Mutations in an antibody Fv directed at a DUF2846 domain-containing protein

The target was a DUF2846 domain-containing protein from Alphaproteobacteria. Its modelled binding site comprised strands bearing polar and charged side chains, bordered by glycine-containing loops.

Target sequence: MRVSSIAVLLMLGLAACEGSNVAMAPPGQDIAGKQFAPPPPGMGAVYFVNPSTASPVLNVTANGQEIGRLGTQTWMRTELAAGPYTLRCRGGGSANAMNMEIAPGNIRYVDVQMLPGQYVCSIRETDPGSGQAAVMSGSRAAQY

Starting Fv: VH: QVQLQESGAEVMKPGASVKISCKATGYIFKKPLLEWMKQRPGGGLEYIGEIDRLTNKGYYNEKFKGKATFTADTSSNTAYMQLSSLTSEDSAVYYCARRYNVNFYWGQGTTLTVSS VL: DIELTQSPATLSVTPGDSVSLSCRASQSLSKMLHWYQQKSHEPPRLLIKYISKLVSGIPSRFSGSGSGTDFTLSINSVETEDFGMYFCGQTYGVFYTFGGGTKLEIK

Here is the predicted structure of the unmutated complex.
């Protein structure tokens, strides 16, 4: 049972989710991101994933570049020039950060969520298996 | 092409509150974050925090919690910073800025003078 | 809280001199240290990003170096337009912080 404003069929999904709190990417972009394609030459790709089943809106930046917002069971993919990054999340009452060096050809997975009992979002790199699972079980959020 | 226009200079007495405005113009109104900075005479820059203009939530440097309060009015594309319980230590130039990578696109600054 | 300590506070020089400005961080910043110039009555502008990468449009007499906690901005053959304030700033931590600045003034 899934219903989406974008689906060709009436598909009910995310009805109890916070989809109203974040804009969704077009379905074609969701399908494309779920192929985990290599990034262009000289670049890396980062998936930001929020597998939480209940989440406030979390804002994500990379070196101050505003990427987009994550909500319940959403993800984003962005392609970034190789080099050093400070990745930040913002949500709830505060912000948090992590540092990462991206090499050409890298596909990296970053878990971004509000952990139970915390007022600060968690942002940390996760393994590709966990990251891809979160992408496959989630929906692509619109990016800036 | 984003331009940030701040409100004019203020002269205030200790104990008062002041509200500084920052109006954004340009095509990047979808990107919500706006930064606030303080610069005292003689040079030092201090990051006060930032507002997410779409959720109206502020994120503050610990030093400024309770001193600064951020709000935004999306209908006018204007962000505000209120400074409360003013003392002479609040005399400074206050900038709003939009971060782009490691650069900032700054407003012109608002000079606040707090004197008795 | 990542502190940035700049020295000296003031450099008085004659146009044509070469100078170095120091910035020391309270912890390692990896590559996330940047240099800004501020002229009188203007907001700061970015000169150098990621320690040593010169921003497009900035004269090549500006260079940056350093690693870990110790960083240097060098100006080779100071020109009259270079007088003003120079700040280091870090984007490694959750909160941005800046050094206290070095004033470059004409002797």
């Amino acid at each position: 049972m899934r219903v989406s404003s974008i689906a060709v069929l009436l598909m009910l999904g995310l009805a109890a989710c916070e989809g109203s709190n974040v804009a969704m990417a077009p379905p074609g972009q969701d399908i494309a991101g779920k192929q985990f394609a290599p990034p262009p030459p000289g670049m890396g790709a980062v998936y930001f994933v929020n597998p939480s089943t209940a989440s406030p809106v979390l804002n994500v930046t990379a070196n101050g570049q505003e990427i987009g917002r994550l909500g319940t069971q959403t993800w984003m993919r962005t392609e970034l020039a190789a080099g050093p990054y400070t990745l930040r999340c913002r949500g709830g009452g505060s912000a948090n950060a992590m540092n990462m060096e991206i090499a050409p050809g890298n596909i990296r997975y970053v878990d971004v969520q509000m952990l139970p009992g915390q007022y600060v979002c968690s942002i940390r790199e996760t393994d590709p298996g966990s990251g891809q699972a979160a992408v496959m079980s989630g929906s692509r959020a619109a990016q800036y | 092409q984003v331009q940030l226009q701040e409100s004019g200079a203020e002269v205030m007495k200790p104990g008062a509150s002041v509200k500084i405005s920052c109006k954004a113009t340009g095509y990047i109104f979808k990107k919500p974050l706006l930064e606030w900075m303080k610069q005292r005479p003689g040079g030092g820059l201090e990051y006060i925090g930032e507002i997410d203009r779409l959720t109206n939530k502020g994120y503050y440097n610990e030093k400024f919690k309770g001193k600064a309060t951020f709000t935004a009015d999306t209908s006018s594309n204007t962000a505000y910073m209120q400074l409360s319980s003013l003392t002479s230590e609040d005399s400074a130039v206050y900038y709003c800025a939009r971060r782009y990578n490691v650069n900032f696109y700054w407003g012109q600054g608002t000079t606040l003078t707090v004197s008795s | 809280d990542i502190e940035l300590t700049q020295s000296p506070a003031t450099l008085s020089v004659t146009p044509g001199d070469s100078v170095s400005l120091s910035c020391r961080a309270s912890q390692s910043l990896s590559k996330m240290l940047h240099w800004y110039q501020q002229k009188s009555h203007e907001p700061p502008r970015l000169l150098i990003k990621y320690i040593s990468k010169l921003v497009s449009g900035i004269p090549s007499r500006f260079s940056g170096s350093g690693s870990g906690t110790d960083f240097t901005l060098s100006i080779n053959s100071v020109e009259t337009e270079d007088f003003g304030m120079y700040f280091c700033g870090q984007t490694y931590g959750v909160f941005y912080t800046f050094g206290g600045g070095t004033k470059l003034e004409i002797k």

Binder residues are marked HC (heavy chain) or LC (light chain), unmarked residues belong to the target, and numbering is sequential along each chain. Initially, the HC loops lay against E66, R69, R90 and Y144, while the LC loops met N63, the P84–R88 stretch and residues from A95 to E101. All structures and effects were computed, and none was confirmed by experiment.

Round 1. HC T55Y, in CDR-H2, was predicted to be advantageous and gave the new working design. The threonine had only grazed R69, whereas the tyrosine rested on V57. Its larger ring probably reached a hydrophobic surface that the short side chain could not cover.

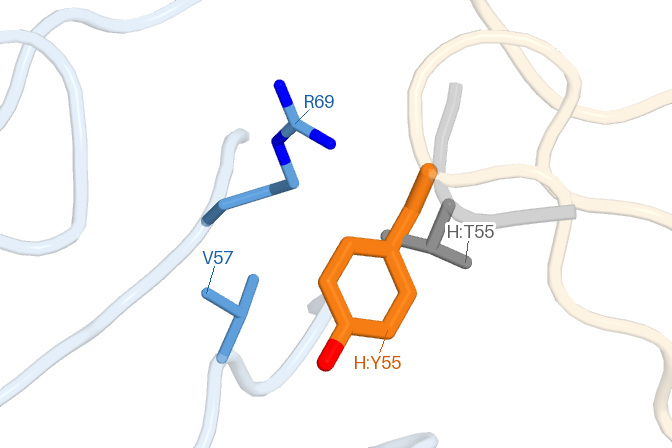
HC T55Y near V57 and R69, with the old side chain gray, the new one orange and target residues blue. In every panel, a dashed line is a polar contact in that particular model; the description keeps to bonds found in a majority of the models.

Round 2. Together, HC P32A, HC E50Q and LC T91D were predicted to be severely damaging and were discarded. The Fv bound in a different orientation. HC A32 lacked the proline's contacts with E66 and Y144, neutral HC Q50 replaced a salt bridge to R90 with a hydrogen bond, and LC D91 lost the backbone hydrogen bonds to T86 and R88.

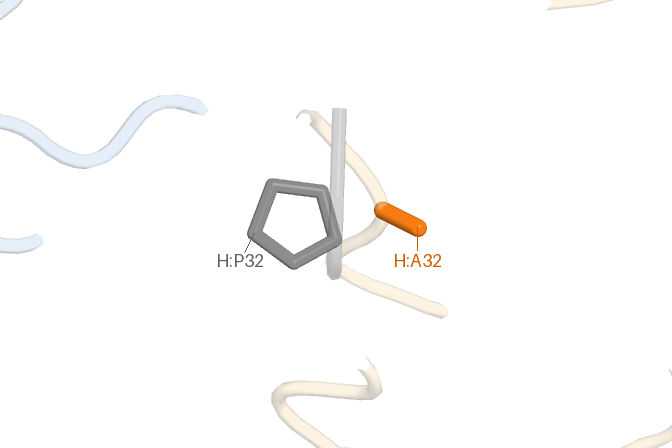
HC P32A, with the earlier binder superimposed on the variant's pose.

Round 3. HC L33V, in CDR-H1, was predicted to be highly damaging, so leucine stayed. It had packed against E66 and hydrogen-bonded to it through the backbone. With valine, no reliable binding arrangement emerged, suggesting that leucine's length and shape mattered beyond hydrophobicity alone.

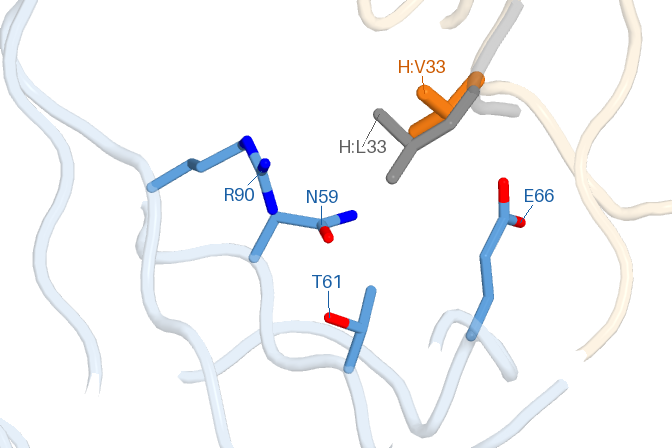
HC L33V with N59, T61, E66 and R90.

Round 4. The combination of HC K30I, HC K57T, HC Y59D and HC N101H was predicted to be damaging and was dropped. HC D59 hydrogen-bonded to the S94 backbone but gave up the tyrosine's packing on R90, G91 and G93. HC I30 scarcely reached Y144, and the HC R98 salt bridge to E66 disappeared. A new main-chain hydrogen bond between HC H101 and N63 apparently did not compensate.

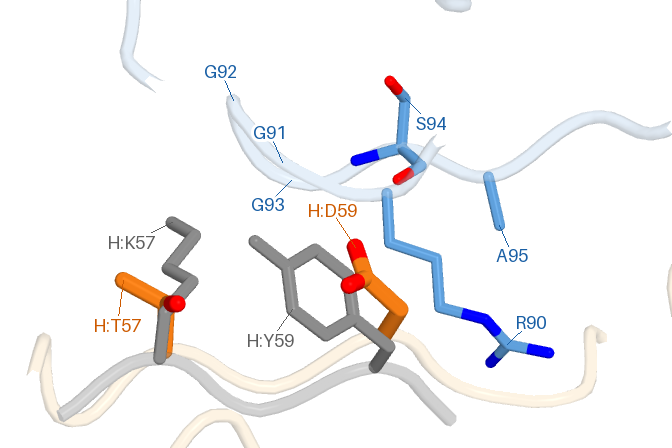
HC Y59D and HC K57T beside the target segment R90–A95.

Round 5. HC Y59E, LC Y92H and LC V94E were predicted to be strongly damaging as a set, leaving the working design unchanged. The contacts did not readily explain this: most packing survived and hydrogen bonds were added to G93, S94, N99 and R90, although HC P32 no longer lay against E66.

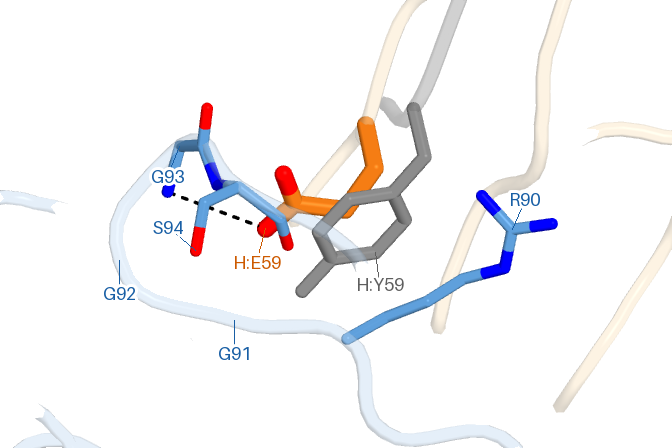
HC Y59E beside the target segment R90–S94.

Round 6. In CDR-L3, LC G93S was predicted to be severely damaging and was not adopted. The glycine backbone had hydrogen-bonded to R88, and the mutant could not be placed on the target with confidence. In this sequence context, an added side chain may have disturbed the loop.

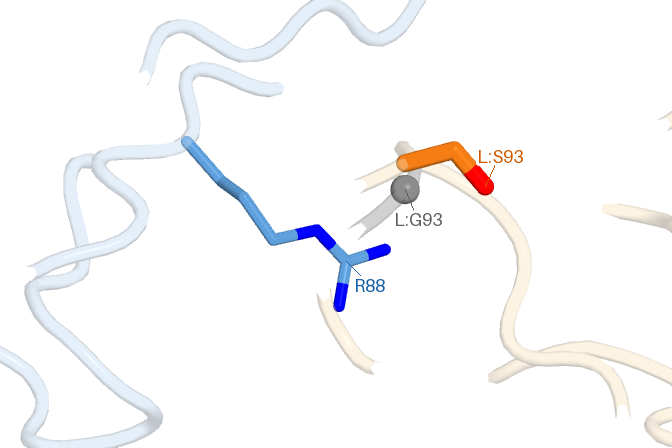
LC G93S next to R88.

Round 7. A variant carrying HC L33A, HC D52N, HC Y55H and LC G93D was predicted to be highly damaging and was set aside. It gave no dependable complex. The replaced residues had engaged E66, R69, V57 and R88, respectively, and HC D52N removed the charge needed for a salt bridge. Their individual effects could not be separated.

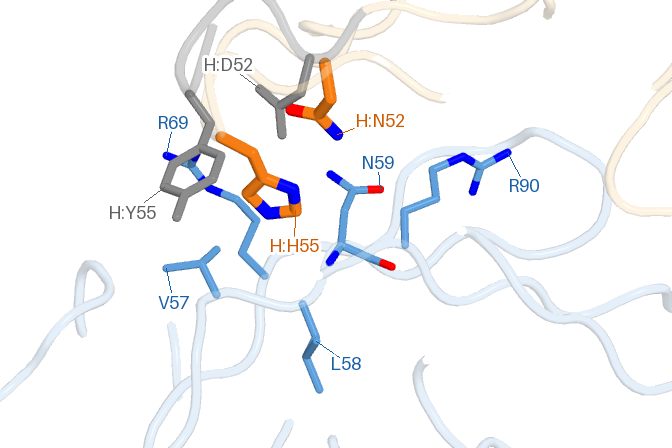
HC Y55H and HC D52N, superimposed on the earlier pose, near V57, N59, R69 and R90.

Round 8. HC L33D, HC L54D, HC K57Y and LC V94Q were jointly predicted to be damaging and were not kept. The Fv was repositioned: LC Q94 met V57 and R69 where the valine had met R88, A95 and N96, and HC Y57 lay on G64 and Q65. HC D33 lost the leucine's hold on E66, plausibly in part through repulsion between carboxylates.

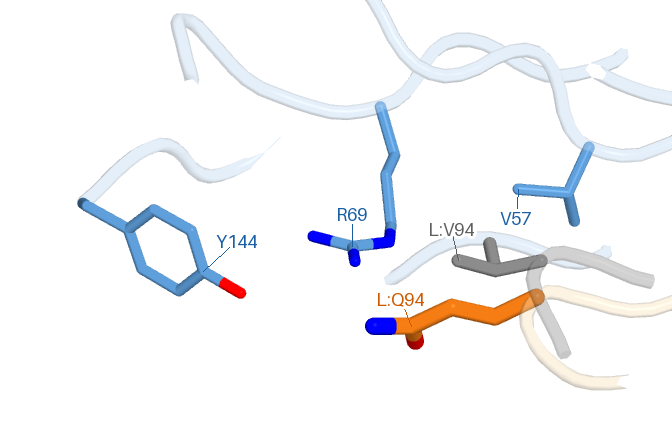
LC V94Q with V57, R69 and Y144, the earlier binder being superimposed on the variant's pose.

Round 9. Combining HC P32S, HC E50L, HC Y59P and HC R98K was predicted to be severely damaging, and the working design stood. The binding mode became uncertain. R90 had lost both its acidic partner, HC E50, and the neighbouring ring of HC Y59, a possible cause, but the other mutations also altered residues that had contacted E66.

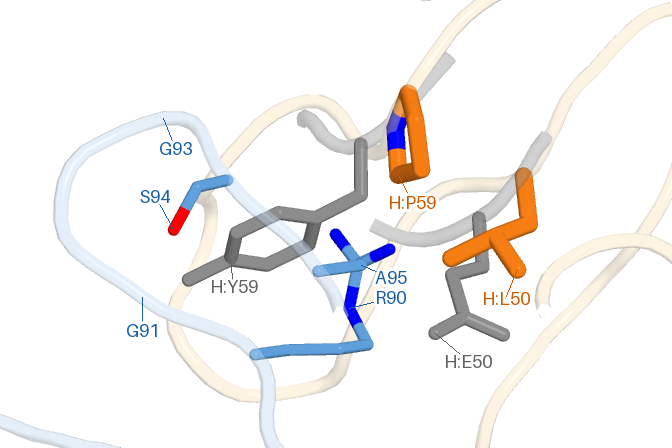
HC Y59P and HC E50L with R90, G91, G93, S94 and A95.

Round 10. LC Y50V, in CDR-L2, was predicted to be strongly damaging and was rejected. The tyrosine had hydrogen-bonded to N63, and no convincing complex was obtained without it. Valine has neither its reach nor its hydroxyl, either of which may have been needed.

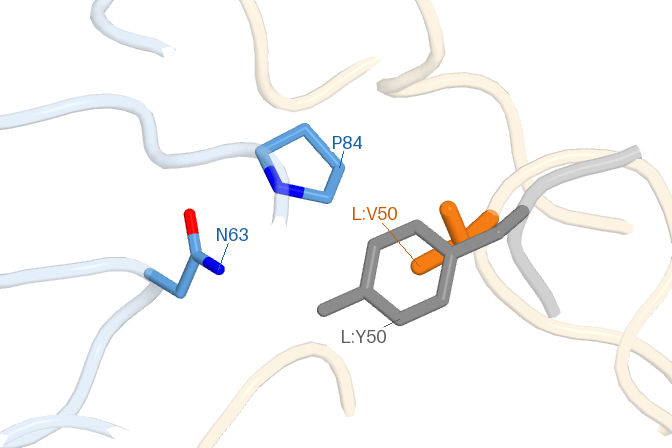
LC Y50V with N63 and P84.

Round 11. HC R99I, LC T91S and LC G93S were together predicted to be advantageous, and all entered the working design. In CDR-H3, HC I99 kept the packing on G64 while removing a positive charge close to R88, which probably relieved repulsion. Both serines preserved the backbone hydrogen bonds at their positions, and HC V102 gained a main-chain bond to N63, although HC P32 left E66. The contrast with round 6 suggested that the effect of LC G93S depended on the accompanying mutations.

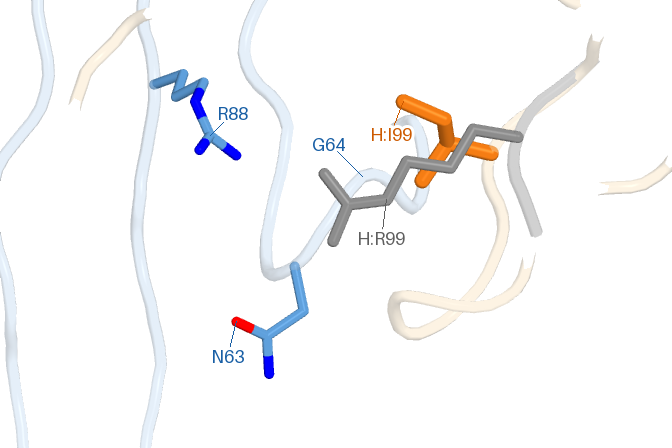
HC R99I with N63, G64 and R88.

Round 12. LC Y92L, in CDR-L3, was predicted to be highly damaging, and tyrosine was retained. Leucine still packed against N99, while HC L33 lost contact with R90. These modest changes did not account for the size of the effect, though the tyrosine may have helped to seat the loop.

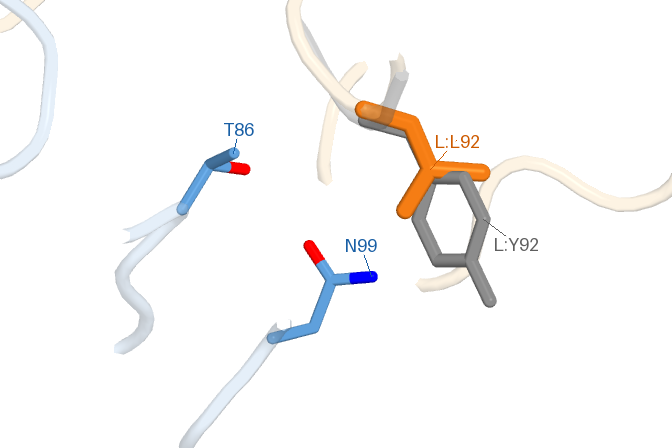
LC Y92L with T86 and N99.

Round 13. HC L54E, HC K57I, HC I99L and LC F95W were predicted to be tolerated, with essentially no net change, and were not carried forward. HC L99 still met G64 and LC W95 brushed A95. Salt bridges formed from HC E54 to R69 and from HC E50 to R88, with extra packing on N21 and A97. These gains were perhaps offset by loss of the HC R98 bridge to E66 and of backbone bonds from LC S91 and LC S93 to R88.

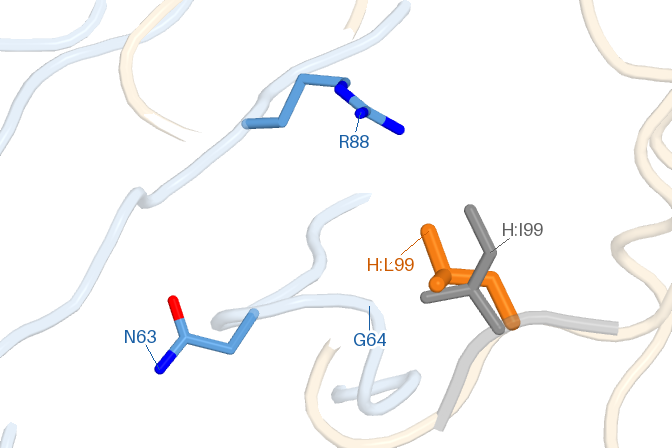
HC I99L with N63, G64 and R88.

Round 14. HC I28D, LC L29V, LC S30G and LC F95W were predicted to be advantageous in combination and were adopted. LC W95 packed on A95, where the smaller phenylalanine had made no consistent contact, while LC M32 lost its packing on T86. The other mutated positions stayed off the target but could have influenced loop shape, so the gain could not be assigned to tryptophan alone.

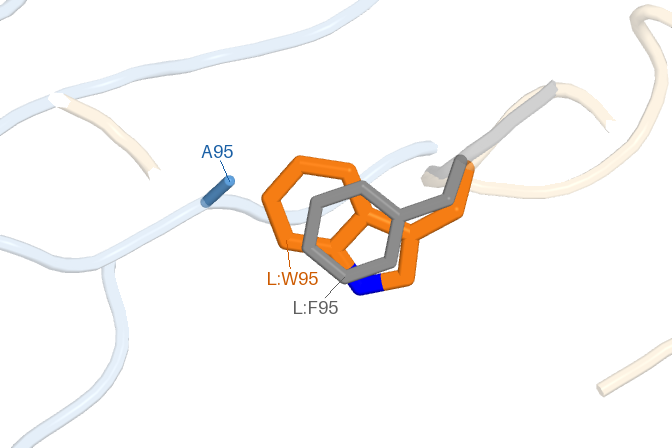
LC F95W next to A95.

The round 14 design was the best overall, with a confidently modelled interface and a large predicted improvement over the start. It carried HC I28D, HC T55Y, HC R99I, LC L29V, LC S30G, LC T91S, LC G93S and LC F95W.

Final Fv: VH: QVQLQESGAEVMKPGASVKISCKATGYDFKKPLLEWMKQRPGGGLEYIGEIDRLYNKGYYNEKFKGKATFTADTSSNTAYMQLSSLTSEDSAVYYCARIYNVNFYWGQGTTLTVSS VL: DIELTQSPATLSVTPGDSVSLSCRASQSVGKMLHWYQQKSHEPPRLLIKYISKLVSGIPSRFSGSGSGTDFTLSINSVETEDFGMYFCGQSYSVWYTFGGGTKLEIK

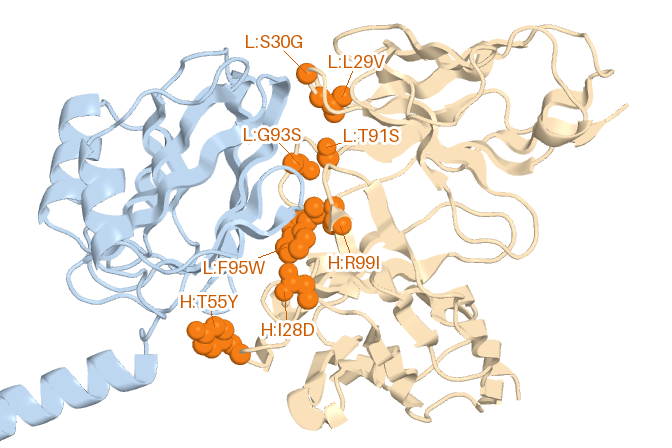
The final complex, with the target pale blue, the binder pale orange and side chains that differ from the start as orange spheres.

The predictions favored a binder that combined aromatic packing with complementary charges. Single mutations gave the clearest support, for tyrosine at HC 55 against V57, leucine at HC 33 against E66, and tyrosines at LC 50 and LC 92 facing N63 and N99. Contacts and combined mutations pointed less directly to tyrosine at HC 59 along R90–S94, acids at HC 50 and HC 52 for R90 and R69, basic residues at HC 98 and LC 31 for E66 and E101, and an uncharged aliphatic residue at HC 99. Small residues at LC 91 and LC 93 supplied backbone hydrogen bonds to the T86–R88 strand, and tryptophan at LC 95 covered A95. The predictions argued against shortening HC L33, replacing the interface tyrosines, placing positive charge beside R88, or assuming that added hydrogen bonds would improve a design.